User: The target is Elongin-A.
Target sequence: MMRRDQIRAHKRPTPTLVDLCVQKVIHNVRYLGNVGSFDQHMLEQILPHCTADQLMHVEKSTKGRDLSPVTDKLWKKFFEKQFGTNSTDEVIKRMKEKRVSFRWMQLFESLMGK
Starting antibody Fv, each chain numbered sequentially: VH: QVQLVQSGAEVKKPGSSVKVSCKASGGSIRNYAISWVRQAPGQGLEWMGWIVPYFDETNYAQKFQGRVIITADESSNTAYMELNSLKSEDTAVYYCAKGLYNSPILLLLLLIGALDIWGQGTMVTVSS VL: DIVLTQTPLSLPVSLGDQASISCRSSQSLKNFFLKTPLHWYLQKPGQSPKLLIYKASNRASGVPDRFSGSGSGTDFTLKISRVEAEDLGVYFCSQNMGGAPTTFGAGTKLELK

The predicted pose of the binder on its target:
């Protein structure tokens, strides 16, 4: 598996086929729809490149899979960008006080129309 | 569509208490903020407080703090406003009204919106 | 508390007139989550208040398009392009910024000359 010249050189690893596919998808992220077949590590690399509208389309288009393990933190960042840090901290405080947990996509979607 | 029907008119003596009911139909009161607003004869509108039944959370105007108790009974779909230690200046029509939004997320943030549906009002007369 | 000052307090009109009612807030009406939590209500004699305009400029369901609301910050206006008999009554502005006490203006009575 390891070639002998790798011991003596400061060479960077050759990109895998997966790495090259991920880069191609990133360049075309605006065409993403159903990502239910993507593994979690691919989603973690690809989905941060979406805008809020693109990520919402991915969420709505993906069937049979909960994307929130990857996307909830991305939606929190979108919420913070839209409404500011003080508003984000207030939401966190209120959810803790009331012992409820809403996903950041739901929070974002509910308030953007208001 | 939600409708709010209030209890009937009451005549009370100074120092007593009144409890006005507000029964909702066409939706669960759990999902709304219910506000209480009063209007003395020939006067404007005065907000007394609200309840968010989903979170069992109340907020009272400072003027009424300590005298007003707003509650909700989800099983009867009814909100109540109790005003204690009545004085002649408490003579008014008492309204319940629901906030526009029926989202737990918006209610979490106390964003109740405009008062879009009002009860018919309950006249409370305080006289000796 | 946020004070809402309405002017005029009485507005005599003829049917068909344009009417304009002002509401001024003691502080800017801006919420992190909502644009402008300023609302207008009409109360006809012997009736409950009815919502006309919410969030400064949005007509409530069933409200004719001769009613329009405008303004931001501290200065708000309700306009009626052509007054009809069913428009007579008392108009109230109101704010509910969330987490703070709801307040109402003193009202503007729209009445026939």
């Amino acid at each position: 598996m390891m070639r002998r010249d790798q011991i003596r050189a400061h060479k960077r690893p050759t990109p895998t086929l997966v790495d090259l596919c991920v880069q191609k998808v990133i360049h075309n992220v605006r065409y993403l729809g159903n990502v239910g077949s993507f593994d979690q590590h691919m989603l973690e690399q690809i989905l941060p490149h979406c805008t809020a509208d693109q990520l919402m389309h991915v969420e709505k288009s993906t069937k049979g899979r909960d994307l929130s393990p990857v996307t909830d933190k991305l939606w929190k960042k979108f919420f913070e960008k839209q409404f500011g840090t003080n508003s984000t901290d207030e939401v966190i405080k209120r959810m803790k006080e009331k012992r409820v947990s809403f996903r950041w996509m739901q929070l974002f979607e509910s308030l953007m129309g208001k | 569509q939600v409708q709010l029907v209030q209890s009937g008119a009451e005549v009370k003596k100074p120092g007593s208490s009144v409890k006005v009911s507000c029964k909702a139909s066409g939706g669960s009161i759990r999902n709304y903020a219910i506000s209480w607003v009063r209007q003395a004869p020939g006067q404007g509108l005065e907000w007394m407080g609200w309840i968010v039944p989903y979170f069992d959370e109340t907020n009272y105007a400072q003027k009424f703090q300590g005298r007003v108790i707003i509650t909700a009974d989800e099983s009867s779909n009814t909100a109540y406003m109790e005003l204690n230690s009545l004085k002649s200046e408490d003579t008014a029509v008492y309204y319940c009204a629901k906030g526009l939004y029926n989202s737990p997320i918006l209610l979490l943030l106390l964003l109740i919106g405009a008062l879009d549906i009002w009860g018919q009002g309950t006249m409370v007369t305080v006289s000796s | 508390d946020i004070v809402l000052t309405q002017t005029p307090l009485s507005l005599p009109v003829s049917l068909g007139d344009q009417a304009s009612i002002s509401c001024r807030s003691s502080q800017s009406l801006k919420n992190f989550f909502l644009k402008t939590p300023l609302h207008w209500y009409l109360q006809k004699p012997g009736q409950s208040p009815k919502l006309l305009i919410y969030k400064a400029s949005n007509r409530a369901s069933g409200v004719p398009d001769r009613f329009s609301g405008s303004g931001s910050g501290t200065d708000f206006t309700l306009k009626i392009s052509r007054v009809e008999a069913e428009d007579l009554g008392v108009y109230f502005c109101s704010q509910n910024m969330g987490g703070a006490p709801t307040t109402f203006g003193a009202g503007t009575k729209l009445e026939l000359k």

Reply: The structures and outcomes discussed here are a model's predictions, plausible but not measured.

User: What does heavy-chain L107K/L110F do, in CDR-H3?

Reply: The mutant ranks worse than the parent. Heavy-chain Leu110 originally rests against target Arg94, which heavy-chain Leu107 only grazes. Lysine might repel that arginine, or phenylalanine might crowd it, but the mutant has no reliable pose to show either.

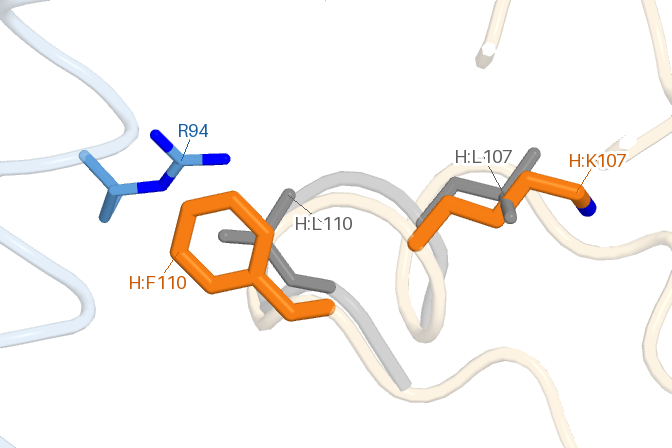
Heavy-chain L107K/L110F beside target Arg94, with old side chains gray, new ones orange and target residues blue. The close-ups each come from a single predicted structure, whose polar contacts are dashed; the text goes by what most predictions agree on, which may be fewer bonds.

User: What about heavy-chain L109W with light-chain F33N, in CDR-L1?

Reply: Predicted affinity falls. In the parent, heavy-chain Leu109 contacts target Val91 and Leu111, while light-chain Phe33 lies against target Phe79, Phe83, Ser87 and Leu111. The mutant's placement is uncertain. A bulky tryptophan and a polar asparagine could each disturb this largely hydrophobic patch.

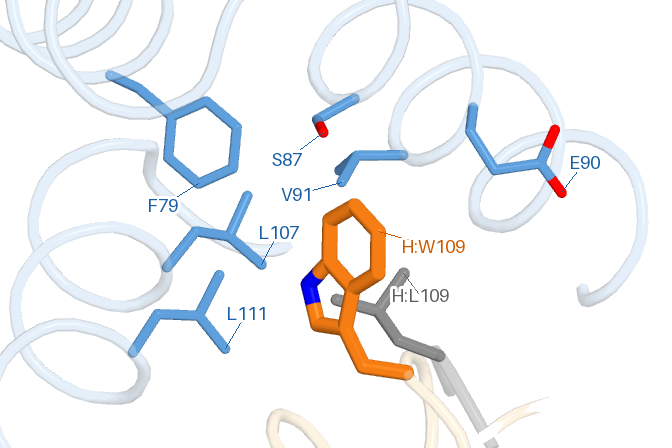
Heavy-chain L109W near target Val91 and Leu111.

User: And heavy-chain E57W, in CDR-H2, with light-chain F33W?

Reply: It ranks about the same, so the parent stays. Heavy-chain Trp57 gives up glutamate's salt bridges to target Arg94 and Lys98 and simply leans on Lys98. Light-chain Trp33 keeps phenylalanine's partners, suggesting room for a larger aromatic ring. The changes may be individually neutral or may offset each other.

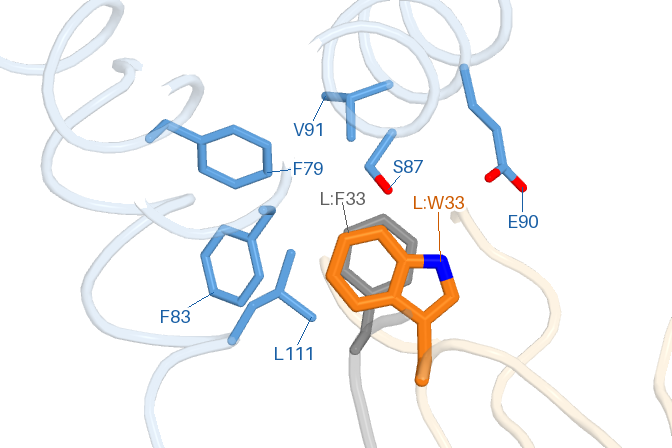
Light-chain F33W among target Phe79, Phe83, Ser87 and Leu111.

User: How does heavy-chain P104F/L108Q fare?

Reply: Predicted affinity falls sharply. The parent's heavy-chain Pro104 touches target Phe102. Heavy-chain Leu108 nestles among target Arg94, Met95, Lys98 and Phe102, with a backbone hydrogen bond to Arg94. No dependable pose emerges for the mutant. Glutamine may be too polar for that niche, and losing proline may loosen CDR-H3.

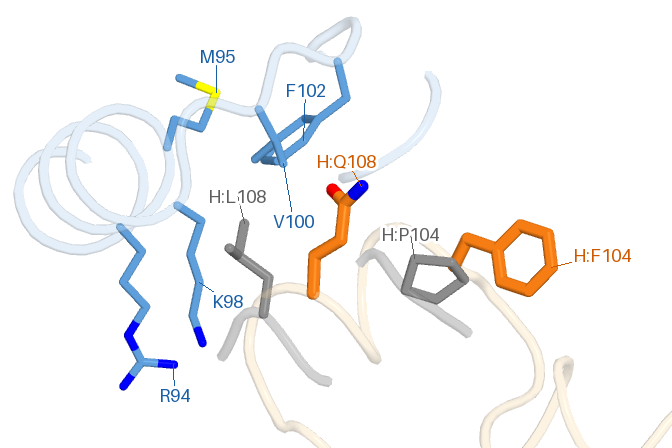
Heavy-chain P104F/L108Q near target Arg94, Met95, Lys98 and Phe102.

User: What happens with heavy-chain Y101T/L108I?

Reply: This one ranks worse. Heavy-chain Thr101 loses tyrosine's contact with target Lys114, and Ile108 keeps the backbone bond to target Arg94 but no longer reaches Lys98. Elsewhere, target Phe102 trades heavy-chain Pro104 for Phe55, and target Ser110 trades heavy-chain Ile105 for Leu106. Isoleucine branches closer to the backbone, which might shift the loop, though its effect is not isolated.

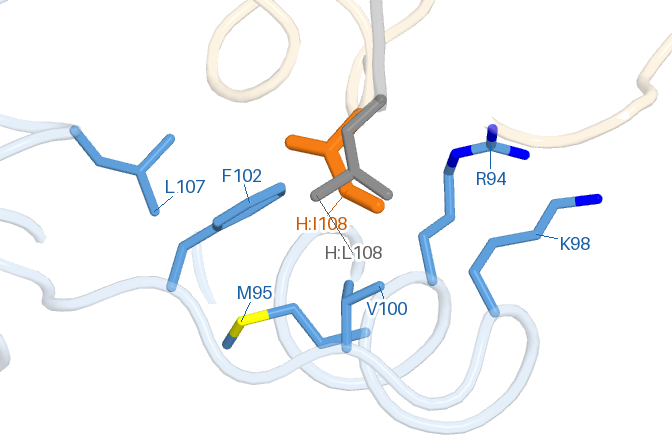
Heavy-chain L108I beside target Arg94, Met95, Lys98 and Phe102.

User: And heavy-chain F55I/Y101N?

Reply: Predicted affinity is essentially unchanged, and the parent is kept. In CDR-H2, Phe55 covers target Lys98 and Val100, whereas Ile55 reaches only Lys98. Heavy-chain Asn101 makes no lasting contact, so tyrosine's hold on target Lys114 seems dispensable in this combination.

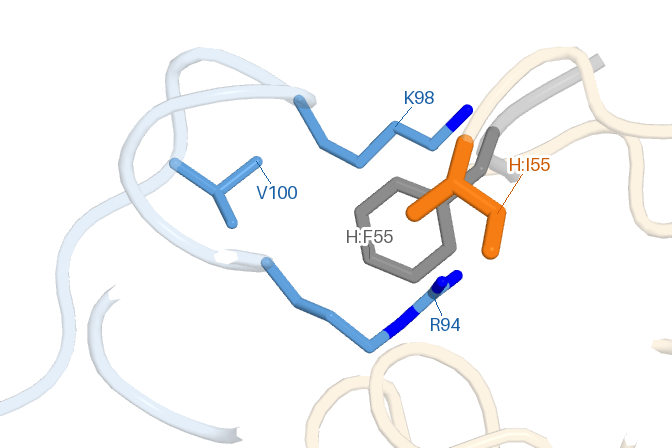
Heavy-chain F55I near target Lys98 and Val100.

User: What does heavy-chain A114G do, in CDR-H3?

Reply: Predicted affinity rises, and this becomes the parent. Neither alanine nor glycine steadily touches the target here. The gains appear in CDR-L1: light-chain Phe32 makes a backbone hydrogen bond to target Ser87 and rests on Glu90, while light-chain Lys35 bonds to the backbone of target Lys114. Glycine's flexibility may let the loops settle differently.

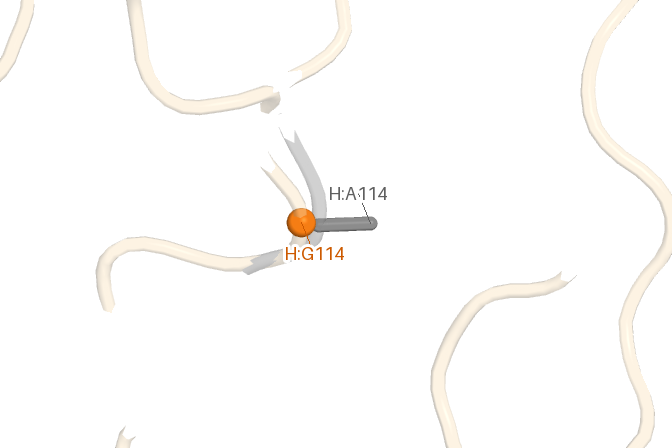
Heavy-chain A114G, with no target residue close enough to draw.

User: How about heavy-chain F55Y with light-chain F32R?

Reply: The pair ranks better and is carried forward. Heavy-chain Tyr55 covers target Lys98 and Val100 as phenylalanine does. Light-chain Arg32 forms a salt bridge with target Glu90, in place of phenylalanine's packing and its backbone bond to target Ser87. Matching that negative charge plausibly helps, but this mutant cannot divide the credit.

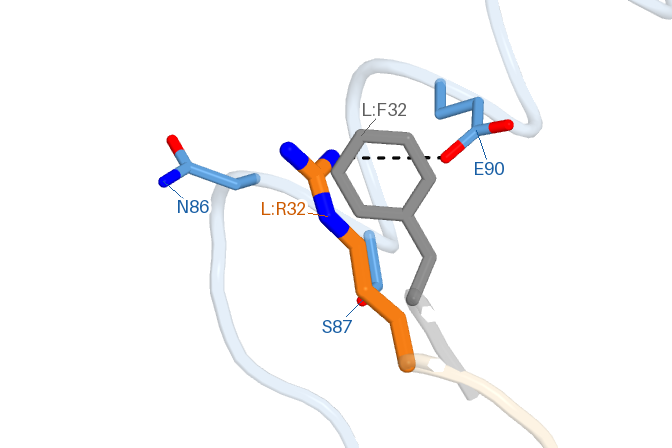
Light-chain F32R near target Ser87 and Glu90.

User: What comes of heavy-chain Y101F/P104E?

Reply: It ranks far worse. The parent sets heavy-chain Tyr101 against target Lys114 and Pro104 against target Phe102, but the mutant cannot be placed with confidence. Phenylalanine removes only a hydroxyl, so the likelier cause is exchanging a rigid proline for a charged residue beside an aromatic ring.

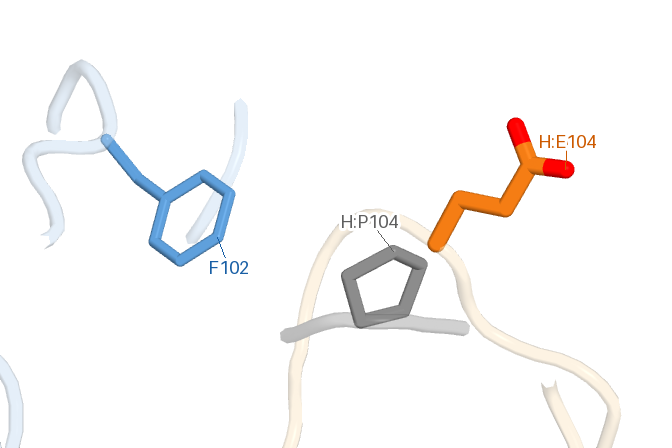
Heavy-chain P104E, overlaid on the parent's pose, beside target Phe102.

User: And heavy-chain Y55E/L108V?

Reply: There is a large fall in predicted affinity. Heavy-chain Tyr55 and Leu108 both contact target Lys98 and Val100 in the parent, with leucine also reaching Arg94, Met95 and Phe102. Glutamate could pair with the lysine but offers little nonpolar surface, and valine may be too short. Without a trustworthy pose, both ideas remain guesses.

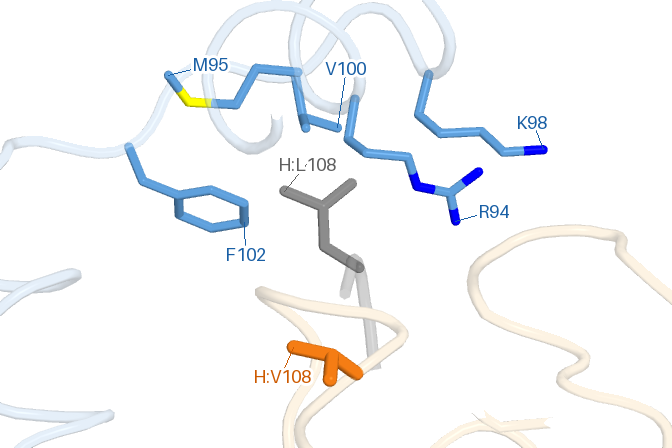
Heavy-chain L108V, overlaid on the parent's pose, among target Arg94, Met95, Lys98, Val100 and Phe102.

User: What does heavy-chain Y55R do alone?

Reply: The mutant ranks far worse. Where tyrosine sits against target Lys98 and Val100, arginine only brushes them and Phe102. Heavy-chain Tyr101 also loses target Lys114, and heavy-chain Leu106 loses target Leu111 and Lys114. A positive charge beside Lys98 probably unsettles the wider interface.

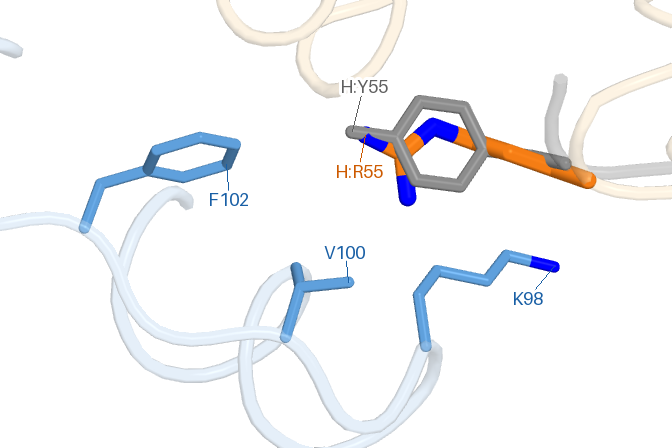
Heavy-chain Y55R near target Lys98, Val100 and Phe102.

User: How does heavy-chain L110Q with light-chain K35H fare?

Reply: Predicted affinity rises, making this the new parent. Heavy-chain Gln110 only skims target Arg94, where leucine presses against it. Light-chain Lys35 makes just a glancing contact with target Lys114 in the outgoing parent, whereas His35 lies against it and hydrogen-bonds to the backbone of target Leu111. A mostly neutral ring may suit that positive neighbor better, although either change could contribute.

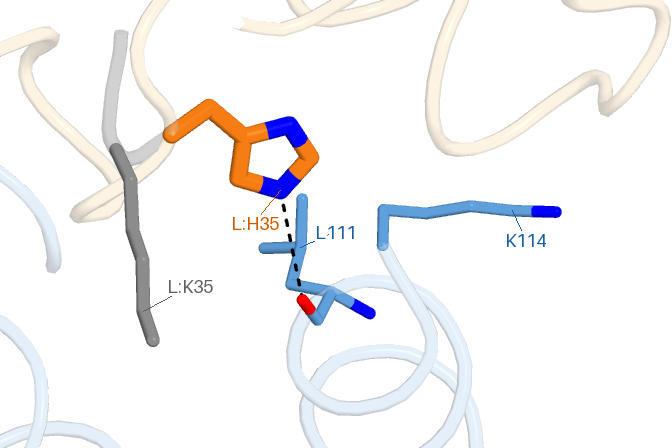
Light-chain K35H beside target Leu111 and Lys114.

User: What about heavy-chain Y55F/L106A?

Reply: Predicted affinity falls steeply. Heavy-chain Phe55 retains target Lys98 and Val100, but Ala106 loses leucine's contact with target Leu111, and light-chain His35 slips off target Lys114. Alanine probably leaves a gap in the hydrophobic packing.

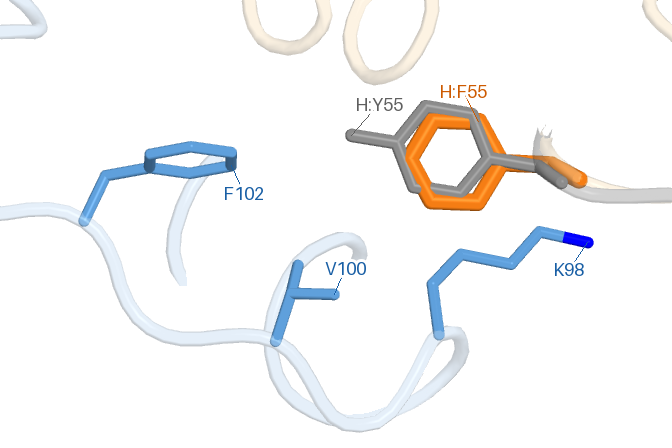
Heavy-chain Y55F near target Lys98, Val100 and Phe102.

User: And heavy-chain Y55F by itself?

Reply: It ranks worse. Both rings touch target Lys98 and Val100, so the contacts do not explain the preference for tyrosine's hydroxyl. The drop is smaller than with heavy-chain L106A included, which suggests that Leu106 matters in its own right.

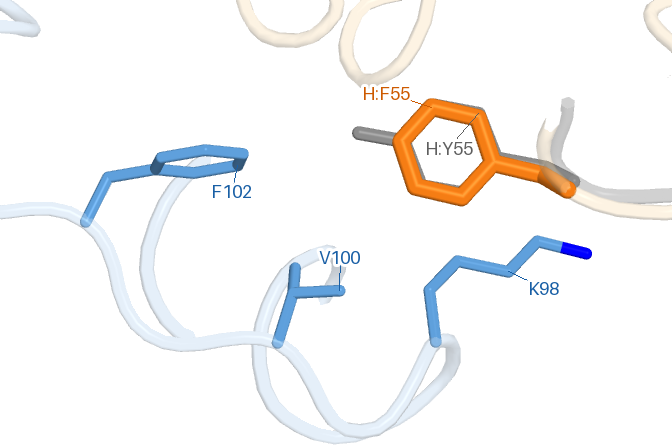
Heavy-chain Y55F beside target Lys98, Val100 and Phe102.

User: What happens with heavy-chain Y101S and light-chain M97V, in CDR-L3?

Reply: The combination ranks far worse. In the parent, heavy-chain Tyr101 meets target Lys114, while light-chain Met97 has no steady target contact. The mutant's pose is unresolved. Since asparagine at heavy-chain 101 is tolerated in an earlier pairing, losing tyrosine may not be the whole explanation, and valine might disturb the antibody's own packing.

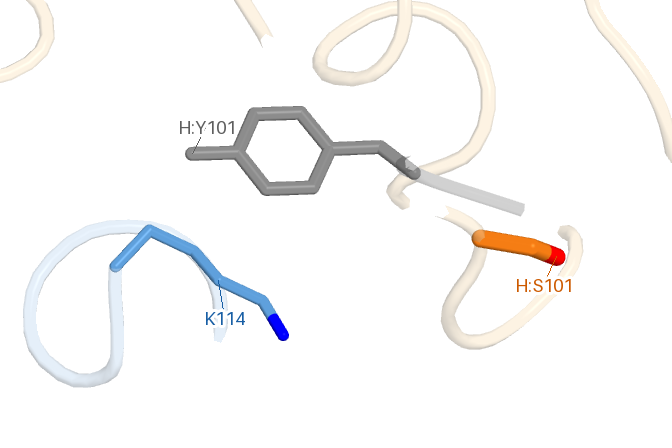
Heavy-chain Y101S, overlaid on the parent's pose, near target Lys114.

User: Which design is best overall?

Reply: The one carrying heavy-chain F55Y/L110Q/A114G and light-chain F32R/K35H. It ranks far better than the start, with a confidently predicted interface.

Its sequence: VH: QVQLVQSGAEVKKPGSSVKVSCKASGGSIRNYAISWVRQAPGQGLEWMGWIVPYYDETNYAQKFQGRVIITADESSNTAYMELNSLKSEDTAVYYCAKGLYNSPILLLLQLIGGLDIWGQGTMVTVSS VL: DIVLTQTPLSLPVSLGDQASISCRSSQSLKNRFLHTPLHWYLQKPGQSPKLLIYKASNRASGVPDRFSGSGSGTDFTLKISRVEAEDLGVYFCSQNMGGAPTTFGAGTKLELK

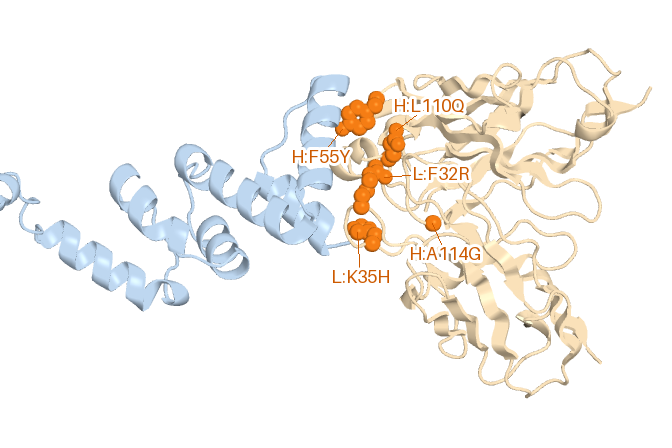
The final complex, with the target pale blue, the binder pale orange and side chains that differ from the start as orange spheres.

User: What does this target want from a binder?

Reply: The predictions favor a hydrophobic CDR-H3 against the target's helices and adjoining loop. Heavy-chain Pro104 and Ile105 meet target Phe102, with Ile105 extending to target Gln106, Leu107 and Ser110. Heavy-chain Leu106 and Leu109 cover target Leu111, and Leu108 fills the niche between target Arg94 and Phe102. An aromatic residue at light-chain 33 suits target Phe79 and Phe83.

Around that core, they favor heavy-chain Tyr55 over target Lys98 and Val100, and glycine at heavy-chain 114. The best design also pairs light-chain Arg32 with target Glu90 and heavy-chain Glu57 with target Arg94 and Lys98, while light-chain His35 and Lys55 and heavy-chain Tyr101 meet target Lys114.

They disfavor arginine at heavy-chain 55 and, apparently, shortening Leu106. On the weaker evidence of paired changes, they also argue against replacing heavy-chain Pro104 or Leu108, enlarging heavy-chain Leu109, or placing a small polar residue at light-chain 33.